The target is the co-chaperonin GroES from Fusobacterium nucleatum subsp. polymorphum.

Target sequence: MNIKPIGERVLLKPIKKEEKTKSGILLSSKSSNTDTKNEAEVVALGKGEKLEGIKVGDKVIFNKFSGNEIEDGDIKYLIVNADDILAVIE

Starting antibody Fv, with heavy (HC) and light (LC) chains each numbered sequentially: VH: EVQLVQSGAEVKKPGSSVKVSCKASGGTFSNSAISWVRQAPGQGLEWMGGIGVASGNTNYAQKFQGRVTITADESTSTAYMELSSLRSEDTAVYYCARIDYDTDAIDSWGQGTLVTVSS VL: NFMLTQPHSVSESPGKTVTISCTRSSGSITSNYVYWYQQRPGSAPTTVIYRDDERMSGVPDRFSGSIDSSSNSASLTISGLKTEDEADYYCQSSQFTWSNLVFGGGTKLTVL

The predicted pose of the binder on its target:
């Protein structure tokens, strides 16, 4: 499925954070979920001046209490307004 | 610590609407999400929807899509839930719950608002 | 969408240990964090466990949460049961922390 954001919106794929690793924390079973992460990869962009400086492939920090989720098979995406992107990493 | 205080109990007729308020105090409102959960008499908890306060984004359970509207007013630290086209099945206690940004946990529940829908 | 299934009731004697299960119907229990709530009669719920196994402030360490990926379930374990633990308990999960919250049907714990 090809999703193209409309207006000043961005399609994000949340990034799984590193889990607490070999010190006894279940790696793939409990700390890999996306509901506590606030980092994402930009997958697609809409149009508008607020998107200046954001490009596909960027890693961003976003307000995790924002946006609408979209599922495509096993992949979960998030559409957010540009205003809810807080920073581009690097 | 955040405290949530809800508006008082209401008795409504079928077909009308109800709007419940949820005022936050003792903490930061803007960096949170407010969730609305109801509980019919003798039943379990049912999620209705929520709002990210800073973003203004809302998400609604499909069951309530089209009948529920959730808003937040940062200047008064108050969230609102309005349910329209009320039926007897909507008789329940309605709770607001605050989700903390840093912990992702519900760290405060409102006291609940009983809404009774009867003719 | 998925469902969370809990036993309707459990009972156990004071001082003993009880485990309340929460089984996810589709998708993996590990895909999303599980939360646990306690609700005494006539009161609002309170959060006891967040993010699978973390206790809320003020919750005694005899309350613990765990995940079992082989049975696709979460569990709330209460050791050293006290009569004050008699309440309804709900598990909850979601796709995101603030949207599409799914609650289990609730479990009535009786302490005999």
């Amino acid at each position: 499925m090809n999703i193209k954001p409309i207006g000043e919106r961005v399609l994000l794929k949340p990034i799984k954070k590193e889990e607490k690793t070999k010190s006894g924390i279940l790696l793939s079973s409990k700390s890999s979920n996306t509901d506590t992460k606030n980092e994402a990869e930009v997958v697609a962009l809409g149009k508008g001046e607020k998107l200046e400086g954001i490009k596909v492939g960027d890693k961003v920090i976003f307000n995790k209490f924002s946006g609408n989720e979209i599922e495509d098979g096993d992949i979960k995406y998030l559409i957010v307004n540009a205003d809810d992107i807080l920073a581009v990493i690097e | 610590e955040v405290q949530l205080v809800q508006s008082g109990a209401e008795v409504k007729k079928p077909g009308s609407s109800v709007k419940v308020s949820c005022k936050a105090s003792g903490g930061t409102f803007s960096n949170s999400a407010i969730s609305w959960v109801r509980q019919a008499p003798g039943q379990g908890l049912e999620w209705m929807g929520g709002i990210g306060v800073a973003s203004g984004n809302t998400n609604y359970a499909q069951k309530f899509q089209g009948r529920v509207t959730i808003t937040a007013d940062e200047s008064t630290s108050t969230a609102y839930m309005e349910l329209s086209s009320l039926r007897s099945e909507d008789t329940a206690v309605y709770y607001c719950a605050r989700i903390d940004y840093d912990t992702d946990a519900i760290d405060s529940w409102g006291q609940g608002t009983l809404v009774t829908v009867s003719s | 969408n998925f469902m969370l299934t809990q036993p309707h009731s459990v009972s156990e004697s004071p001082g003993k240990t009880v485990t309340i299960s929460c089984t996810r119907s589709s998708g993996s229990i590990t895909s999303n964090y599980v939360y646990w709530y306690q609700q005494r009669p006539g009161s609002a719920p309170t959060t006891v466990i967040y993010r699978d196994d973390e206790r809320m402030s003020g919750v005694p360490d005899r309350f613990s949460g765990s995940i079992d990926s082989s049975s696709n379930s979460a569990s709330l374990t209460i050791s050293g049961l006290k009569t004050e633990d008699e309440a309804d308990y709900y598990c909850q999960s979601s796709q995101f922390t603030w949207s599409n919250l799914v609650f289990g049907g609730g479990t009535k714990l009786t302490v005999l």

All structures and outcomes here are computational predictions rather than measurements, and real binding may differ.

## Design 1

Three replacements, A to S at HC position 54, D to H at HC position 100 and N to R at LC position 32, give a far poorer predicted binder than the start, which remains our reference. The original residues only graze the target: HC A54 at N63, HC D100 at F65, and LC N32 at N33 and K76. An arginine near target K76 could be repelled, but the new complex is too uncertain to show which change is responsible.

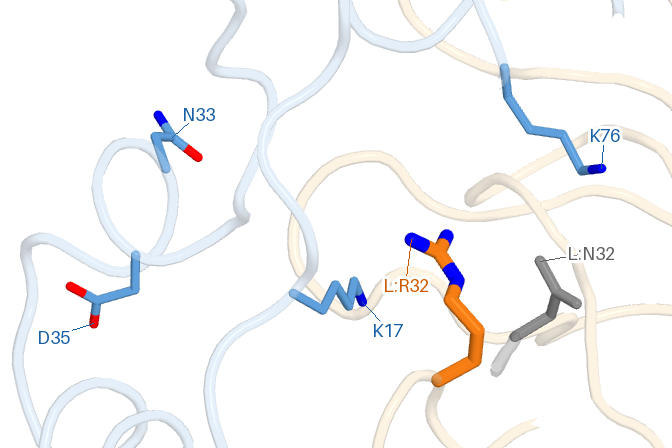
N to R at LC position 32 near target N33 and K76, with the old side chain gray, the new one orange and target residues blue. Throughout, dashed lines are the polar contacts of just the one model drawn; the description keeps to bonds found in a majority of the models.

## Design 2

On the LC, S to D at position 31, Y to D at position 33 and Q to K at position 95 are together expected to enhance affinity. LC K95 forms a salt bridge with target E71, where glutamine offered a hydrogen bond, and LC F96 gains packing against target K76. LC D33 gives up the tyrosine's packing on target S31 and N33, and both new aspartates make only glancing contact. The charge pair may help, though it is not tested alone here. This becomes the reference.

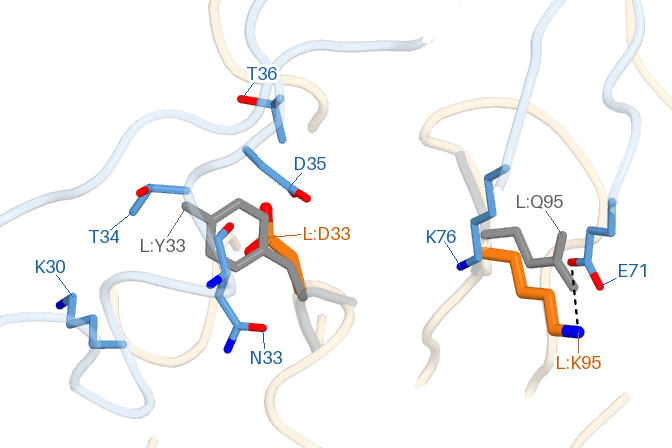
Y to D at LC position 33 and Q to K at LC position 95, with target N33, T34, E71 and K76.

## Design 3

Combining Y to W at HC position 101, T to L at LC position 30 and K to Q at LC position 95 is expected to reduce affinity slightly. HC W101 still lies against target K64 and F65 but lacks the tyrosine's hydrogen bond to the K64 backbone. LC L30 rests on target S29 and K30, while LC Q95 exchanges the salt bridge to target E71 for a hydrogen bond to E69. The losses seem just to outweigh the gains, and the reference stays.

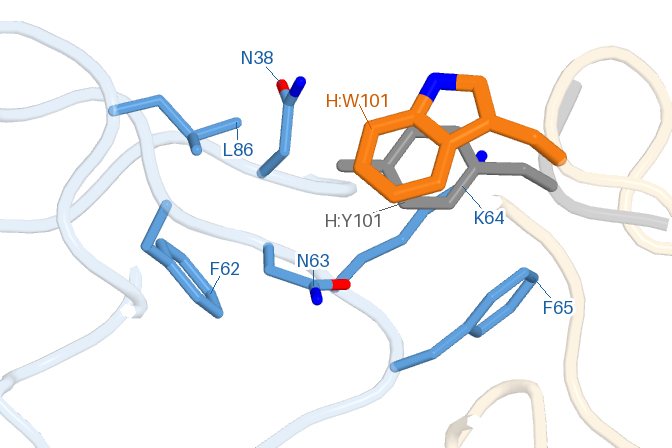
Y to W at HC position 101, beside target N63, K64 and F65.

## Design 4

Predicted affinity is about unchanged by N to T at HC position 57, N to G at LC position 32 and D to Y at LC position 33. HC T57 keeps the packing on target S66 and G67 without the hydrogen bond to the G67 backbone. LC G32 bonds through its backbone to target S31, and LC Y33 settles against target S31, S32 and D35, but LC K95 loses its salt bridge. These effects may cancel, and nothing is carried forward.

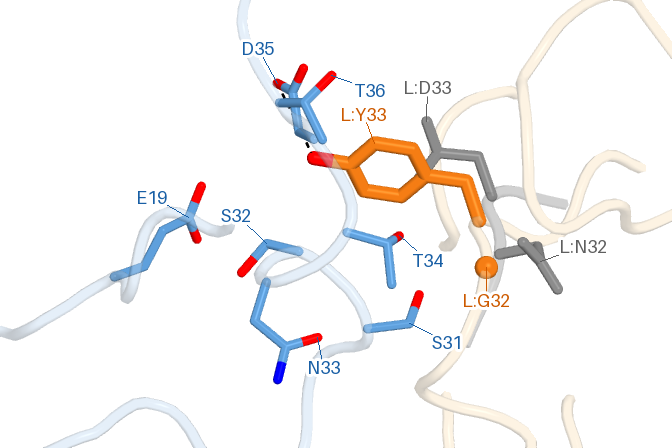
D to Y at LC position 33 and N to G at LC position 32, near target S31, S32 and D35.

## Design 5

Here I to W at HC position 99 and D to I at HC position 100 join D to Y at LC position 33 and W to N at LC position 98. The set is expected to reduce affinity greatly and is dropped. In the reference, HC I99 and LC W98 both press on target F65. Enlarging one while making the other small and polar plausibly spoils that fit, although no reliable pose emerges to confirm it.

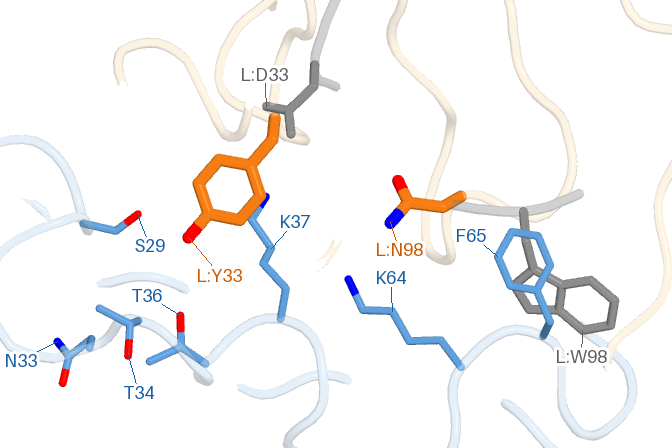
D to Y at LC position 33 and W to N at LC position 98, with target N33, K64 and F65.

## Design 6

The LC replacements D to S at position 31, K to Q at position 95 and T to F at position 97 make a poorer predicted binder. LC F97 reaches target P14, K37 and F62, where threonine had no lasting contact, and the LC S31 backbone bonds to target K16. However, the salt bridge to target E71 becomes a hydrogen bond, and LC W98 comes off target S66. The added packing apparently does not compensate, so the reference holds.

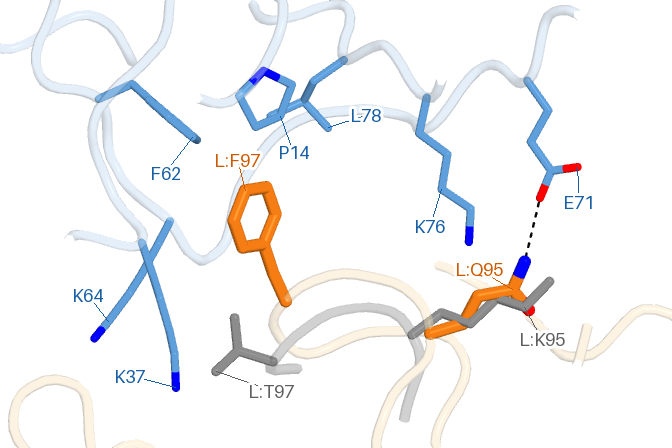
T to F at LC position 97 and K to Q at LC position 95, among target P14, K37, F62, E71 and K76.

## Design 7

On its own, W to L at LC position 98 is expected to reduce affinity. The tryptophan covers target F65 and S66 and hydrogen bonds to the backbone of target K64. Leucine packs against K64 and F65, but its side chain has no donor for that bond, and the pose shifts. New salt bridges to target K16 and K20 do not rescue it. The site appears to need the indole's broad face, its NH or both, and tryptophan stays.

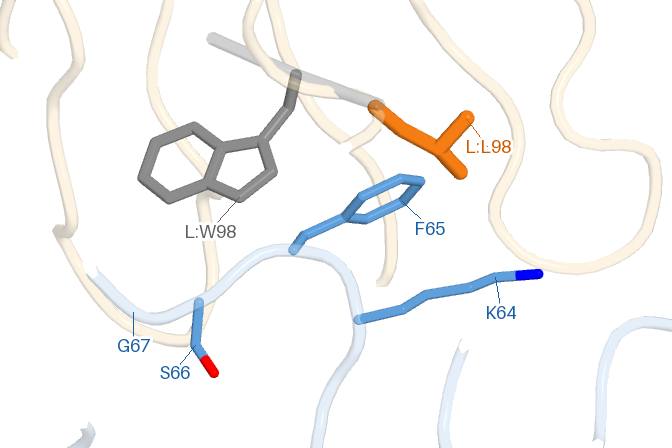
W to L at LC position 98, beside target K64, F65 and S66.

## Design 8

Taken alone, T to F at LC position 97 gives a comparable predicted binder. The ring finds target K37 and F62, but the Fv shifts, separating LC F96 from target K76 and breaking the bond from HC N59 to the target G67 backbone. This looks like an even exchange, and the reference is unchanged.

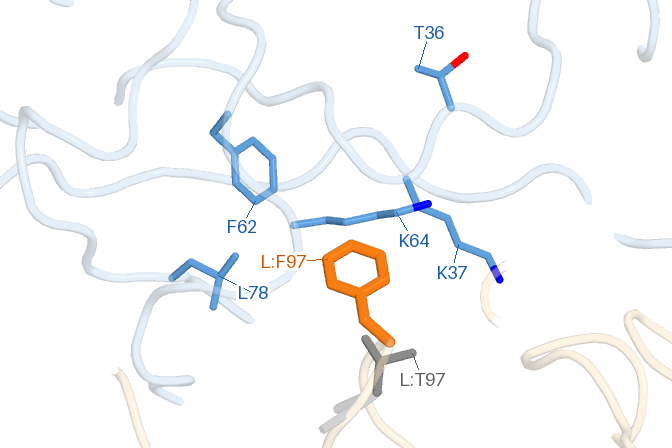
T to F at LC position 97, near target K37 and F62.

## Design 9

With N to L at HC position 57, N to R at HC position 59 and F to V at LC position 96, the Fv is a poorer predicted binder. HC R59 preserves the hydrogen bonds to target G67 and N68, whereas HC L57 retains only packing. LC F96 had spanned target E69, K76 and L78, and the shorter valine scarcely reaches E69. The pose also moves, bringing LC K95 near the like charge of target K76. Any of these changes could contribute, and none is kept.

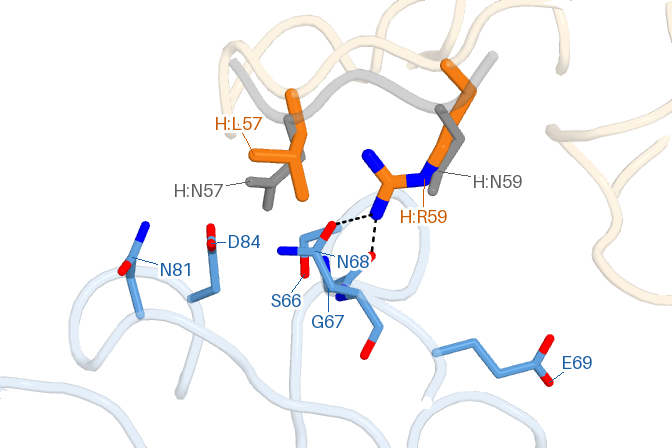
N to L at HC position 57 and N to R at HC position 59, along target S66, G67 and N68.

## Design 10

This design pairs I to L at HC position 99 with three LC replacements: D to S at position 31, N to G at position 32 and S to T at position 99. It is expected to reduce affinity and is set aside. LC T99 adds packing on target E69, but HC L99 only brushes target F65, and LC S31 and G32 make no stable contact. In the shifted pose LC F96 also leaves target L78, so looser hydrophobic packing is a reasonable explanation.

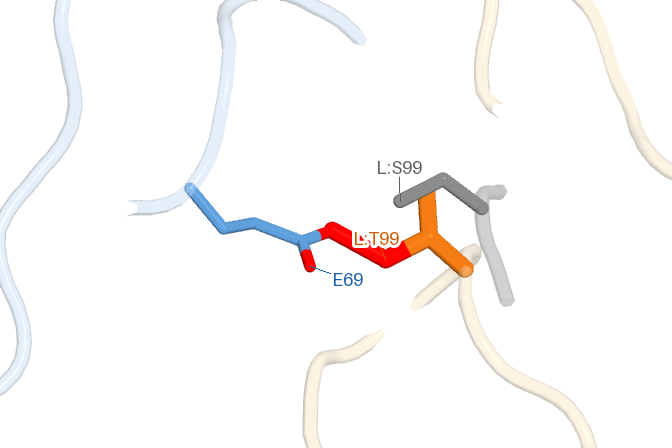
S to T at LC position 99, next to target E69.

## Design 11

A single replacement, N to E at LC position 32, is expected to enhance affinity. The asparagine merely skimmed target N33 and K76, while the longer, negatively charged glutamate forms a salt bridge with K76. Charge complementarity is the likely reason, and the gain comes even though HC N59 loses its bond to the target G67 backbone. This is the new reference.

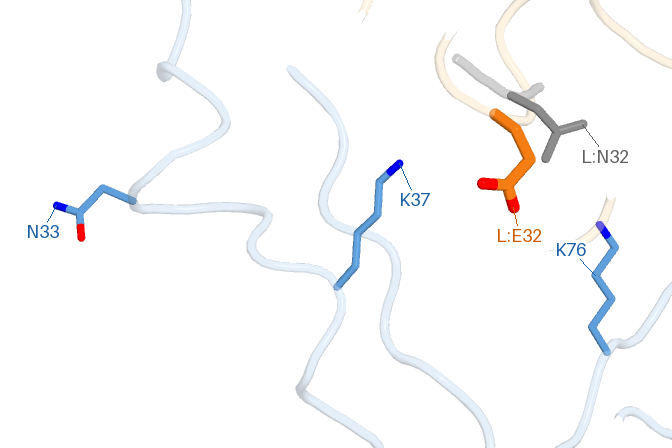
N to E at LC position 32, with target N33, K37 and K76.

## Design 12

Four HC replacements, S to W at position 32, A to T at position 33, N to L at position 57 and Y to H at position 101, yield a much poorer predicted binder. In the reference, which stands, HC S32, A33 and Y101 all border target F65, and Y101 bonds to the backbone of target F62 and K64. Crowding around F65 and lost hydrogen bonds are plausible causes, but the variant cannot be placed dependably enough to tell.

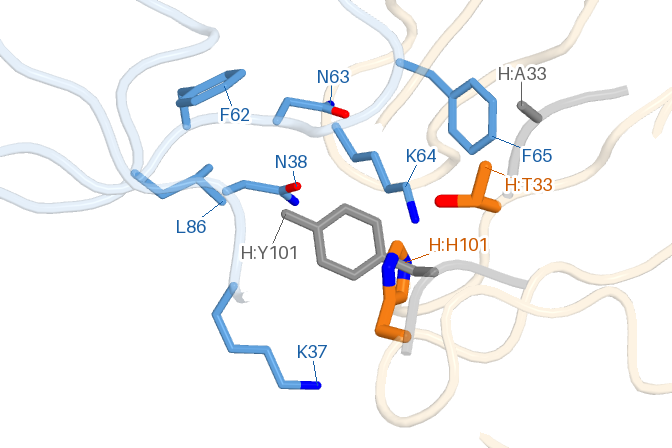
Y to H at HC position 101 and A to T at HC position 33, around target F62, K64 and F65.

## Design 13

Tried on the current reference, T to F at LC position 97 leaves expected affinity about the same. Phenylalanine turns marginal contact into packing against target K37, K64 and F65. Meanwhile the salt bridges from LC E32 to target K76 and from LC K95 to target E71 disappear, perhaps offsetting the benefit. The replacement is not adopted here.

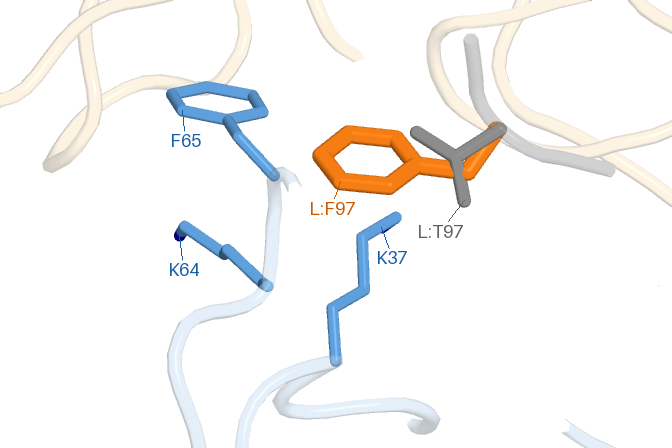
T to F at LC position 97, beside target K37, K64 and F65.

## Design 14

Reverting K to Q at LC position 95 produces neither a better nor a poorer predicted binder. Glutamine gives up the salt bridge but hydrogen bonds to target E71 and K76 and lies against target E69 and K76. In this background a neutral polar side chain seems to serve as well as a charged one. The reference stays as it is.

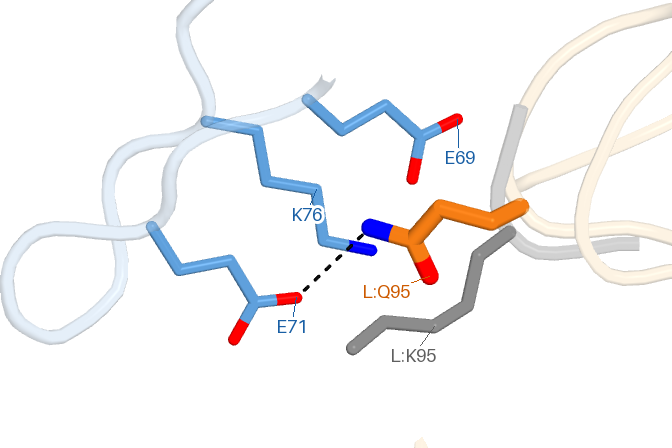
K to Q at LC position 95, with target E69, E71 and K76.

## Design 15

Together, N to T at HC position 57, I to R at HC position 99, K to Q at LC position 95 and T to F at LC position 97 make a better predicted binder, which becomes the reference. HC T57 keeps the bond to the target G67 backbone, and HC R99 packs against target F65 as isoleucine did. LC F97 adds contact with target K37, K64 and F65, while LC Q95 retains a backbone bond to target K76.

LC D52 gains a salt bridge to target K30, and LC E32 loses its own to target K76. Only the arginine is untried, but it cannot take the credit, since the other replacements may behave differently in combination.

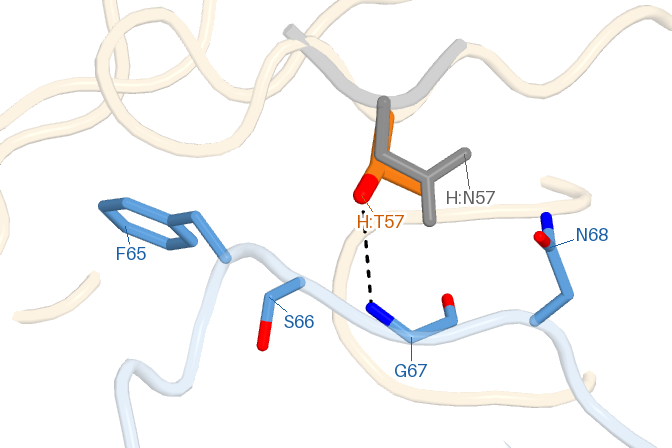
N to T at HC position 57, beside target S66, G67 and N68.

## Design 16

A large reduction in affinity is expected from T to N at HC position 57 combined with the LC replacements T to G at position 30, D to Y at position 33 and W to F at position 98. HC N57 adds a bond to target N68, and LC G30 hardly engages. LC F98 lacks the tryptophan's bond to the target K64 backbone and its contact with S66, echoing leucine in design 7. LC Y33 forfeits a salt bridge to target K37, as does HC D104. These losses probably add up, and the design is discarded.

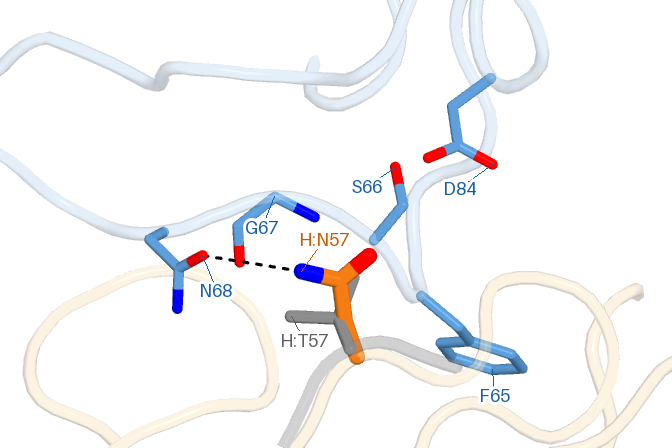
T to N at HC position 57, near target S66, G67 and N68.

## Design 17

Changing R to Y at HC position 99, D to A at HC position 102 and F to V at LC position 96 gives a far poorer predicted binder, so the reference holds. HC D102 was only at the fringe of target K64, but HC R99 sat against target F65 and LC F96 covered target P14, E69 and L78. With no trustworthy structure for the variant, disruption of those patches remains a guess.

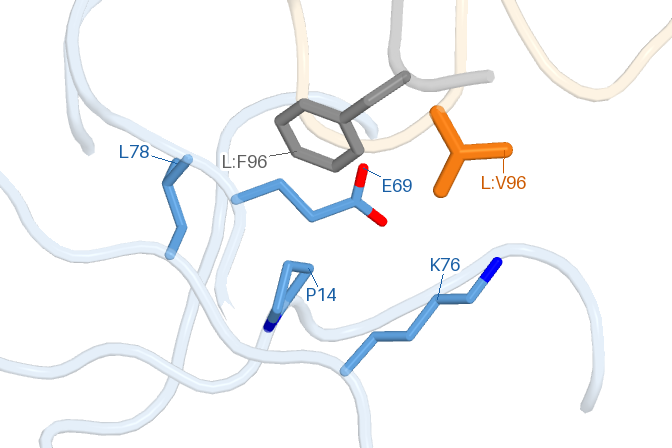
F to V at LC position 96, with target P14, E69 and L78.

## Design 18

The replacements D to Q at HC position 104, D to E at LC position 33 and W to L at LC position 98 are expected to reduce affinity and are not kept. LC E33 holds the salt bridge to target K37 and adds another to K30. Neutral HC Q104, however, loses the aspartate's pairing with target K37 and K64, and LC L98 again misses the K64 backbone. Since leucine alone was unfavorable earlier, the cost of removing the charge is unclear.

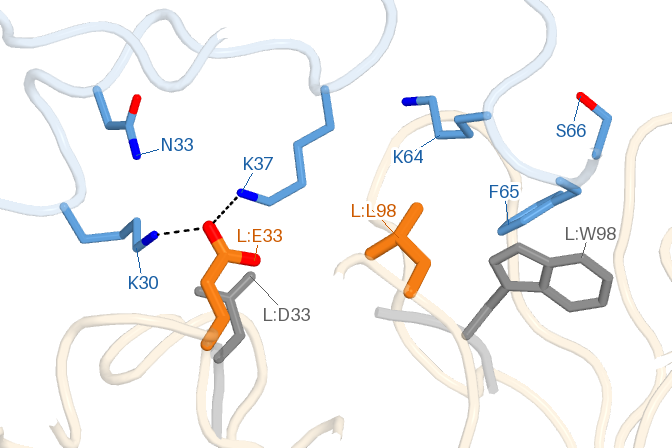
W to L at LC position 98 and D to E at LC position 33, with target K30, K37, K64 and F65.

## Design 19

By itself, T to H at HC position 57 makes a poorer predicted binder, and threonine stays. Histidine preserves the bond to the target G67 backbone and adds one to target N68, but neither it nor LC W98 now lies against target S66. The bulkier ring may disturb the close fit there, even though LC E32 regains its salt bridge to target K76.

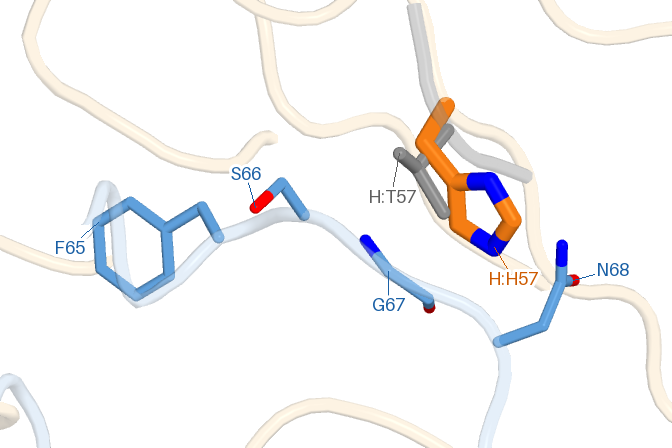
T to H at HC position 57, alongside target S66, G67 and N68.

## What this target wants

The best overall is design 15, a far better predicted binder than the start. It carries HC T57 and R99 and LC D31, E32, D33 and F97, with LC position 95 back at its original glutamine.

Final sequence: VH: EVQLVQSGAEVKKPGSSVKVSCKASGGTFSNSAISWVRQAPGQGLEWMGGIGVASGTTNYAQKFQGRVTITADESTSTAYMELSSLRSEDTAVYYCARRDYDTDAIDSWGQGTLVTVSS VL: NFMLTQPHSVSESPGKTVTISCTRSSGSITDEDVYWYQQRPGSAPTTVIYRDDERMSGVPDRFSGSIDSSSNSASLTISGLKTEDEADYYCQSSQFFWSNLVFGGGTKLTVL

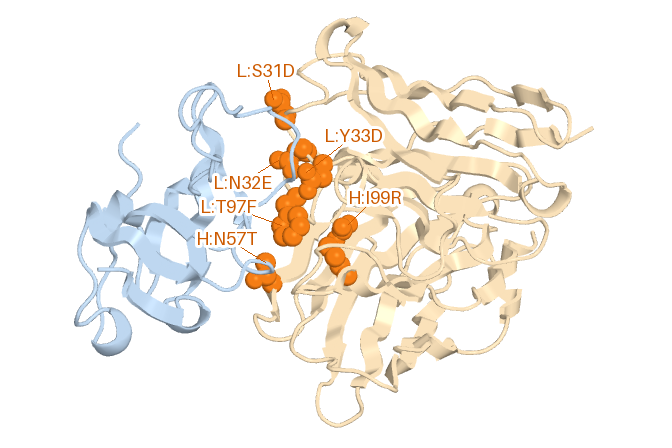
The whole final complex, with the target pale blue, the binder pale orange and side chains that differ from the start as orange spheres.

The predictions favor a binder that encloses target F65 and hydrogen bonds to the backbone from target K64 to G67. LC W98 has the clearest support, supplying both an aromatic face and a donor. HC A33, R99 and Y101 and LC F97 complete the enclosure, although F97 brings no predicted gain alone. Compact polar residues suit the adjoining backbone: serine at HC position 55 and threonine or asparagine at HC position 57. LC F96 provides a separate aromatic contact over target P14, E69 and L78.

Around this core, the predictions favor acidic side chains facing the target's lysines, with HC D104 meeting K37 and K64, LC D33 meeting K37 and LC D52 meeting K30. LC E32 improves predicted affinity by itself, though its salt bridge is absent from the final complex. LC position 95 accepts glutamine or lysine.

The changes to avoid are replacing LC W98 and putting histidine at HC position 57. On the weaker evidence of combined replacements, the predictions also disfavor valine at LC position 96, leucine at HC position 57, and leucine or an aromatic ring at HC position 99. Extra contacts at the rim are not expected to make up for a loosened hold on the loop around target F65.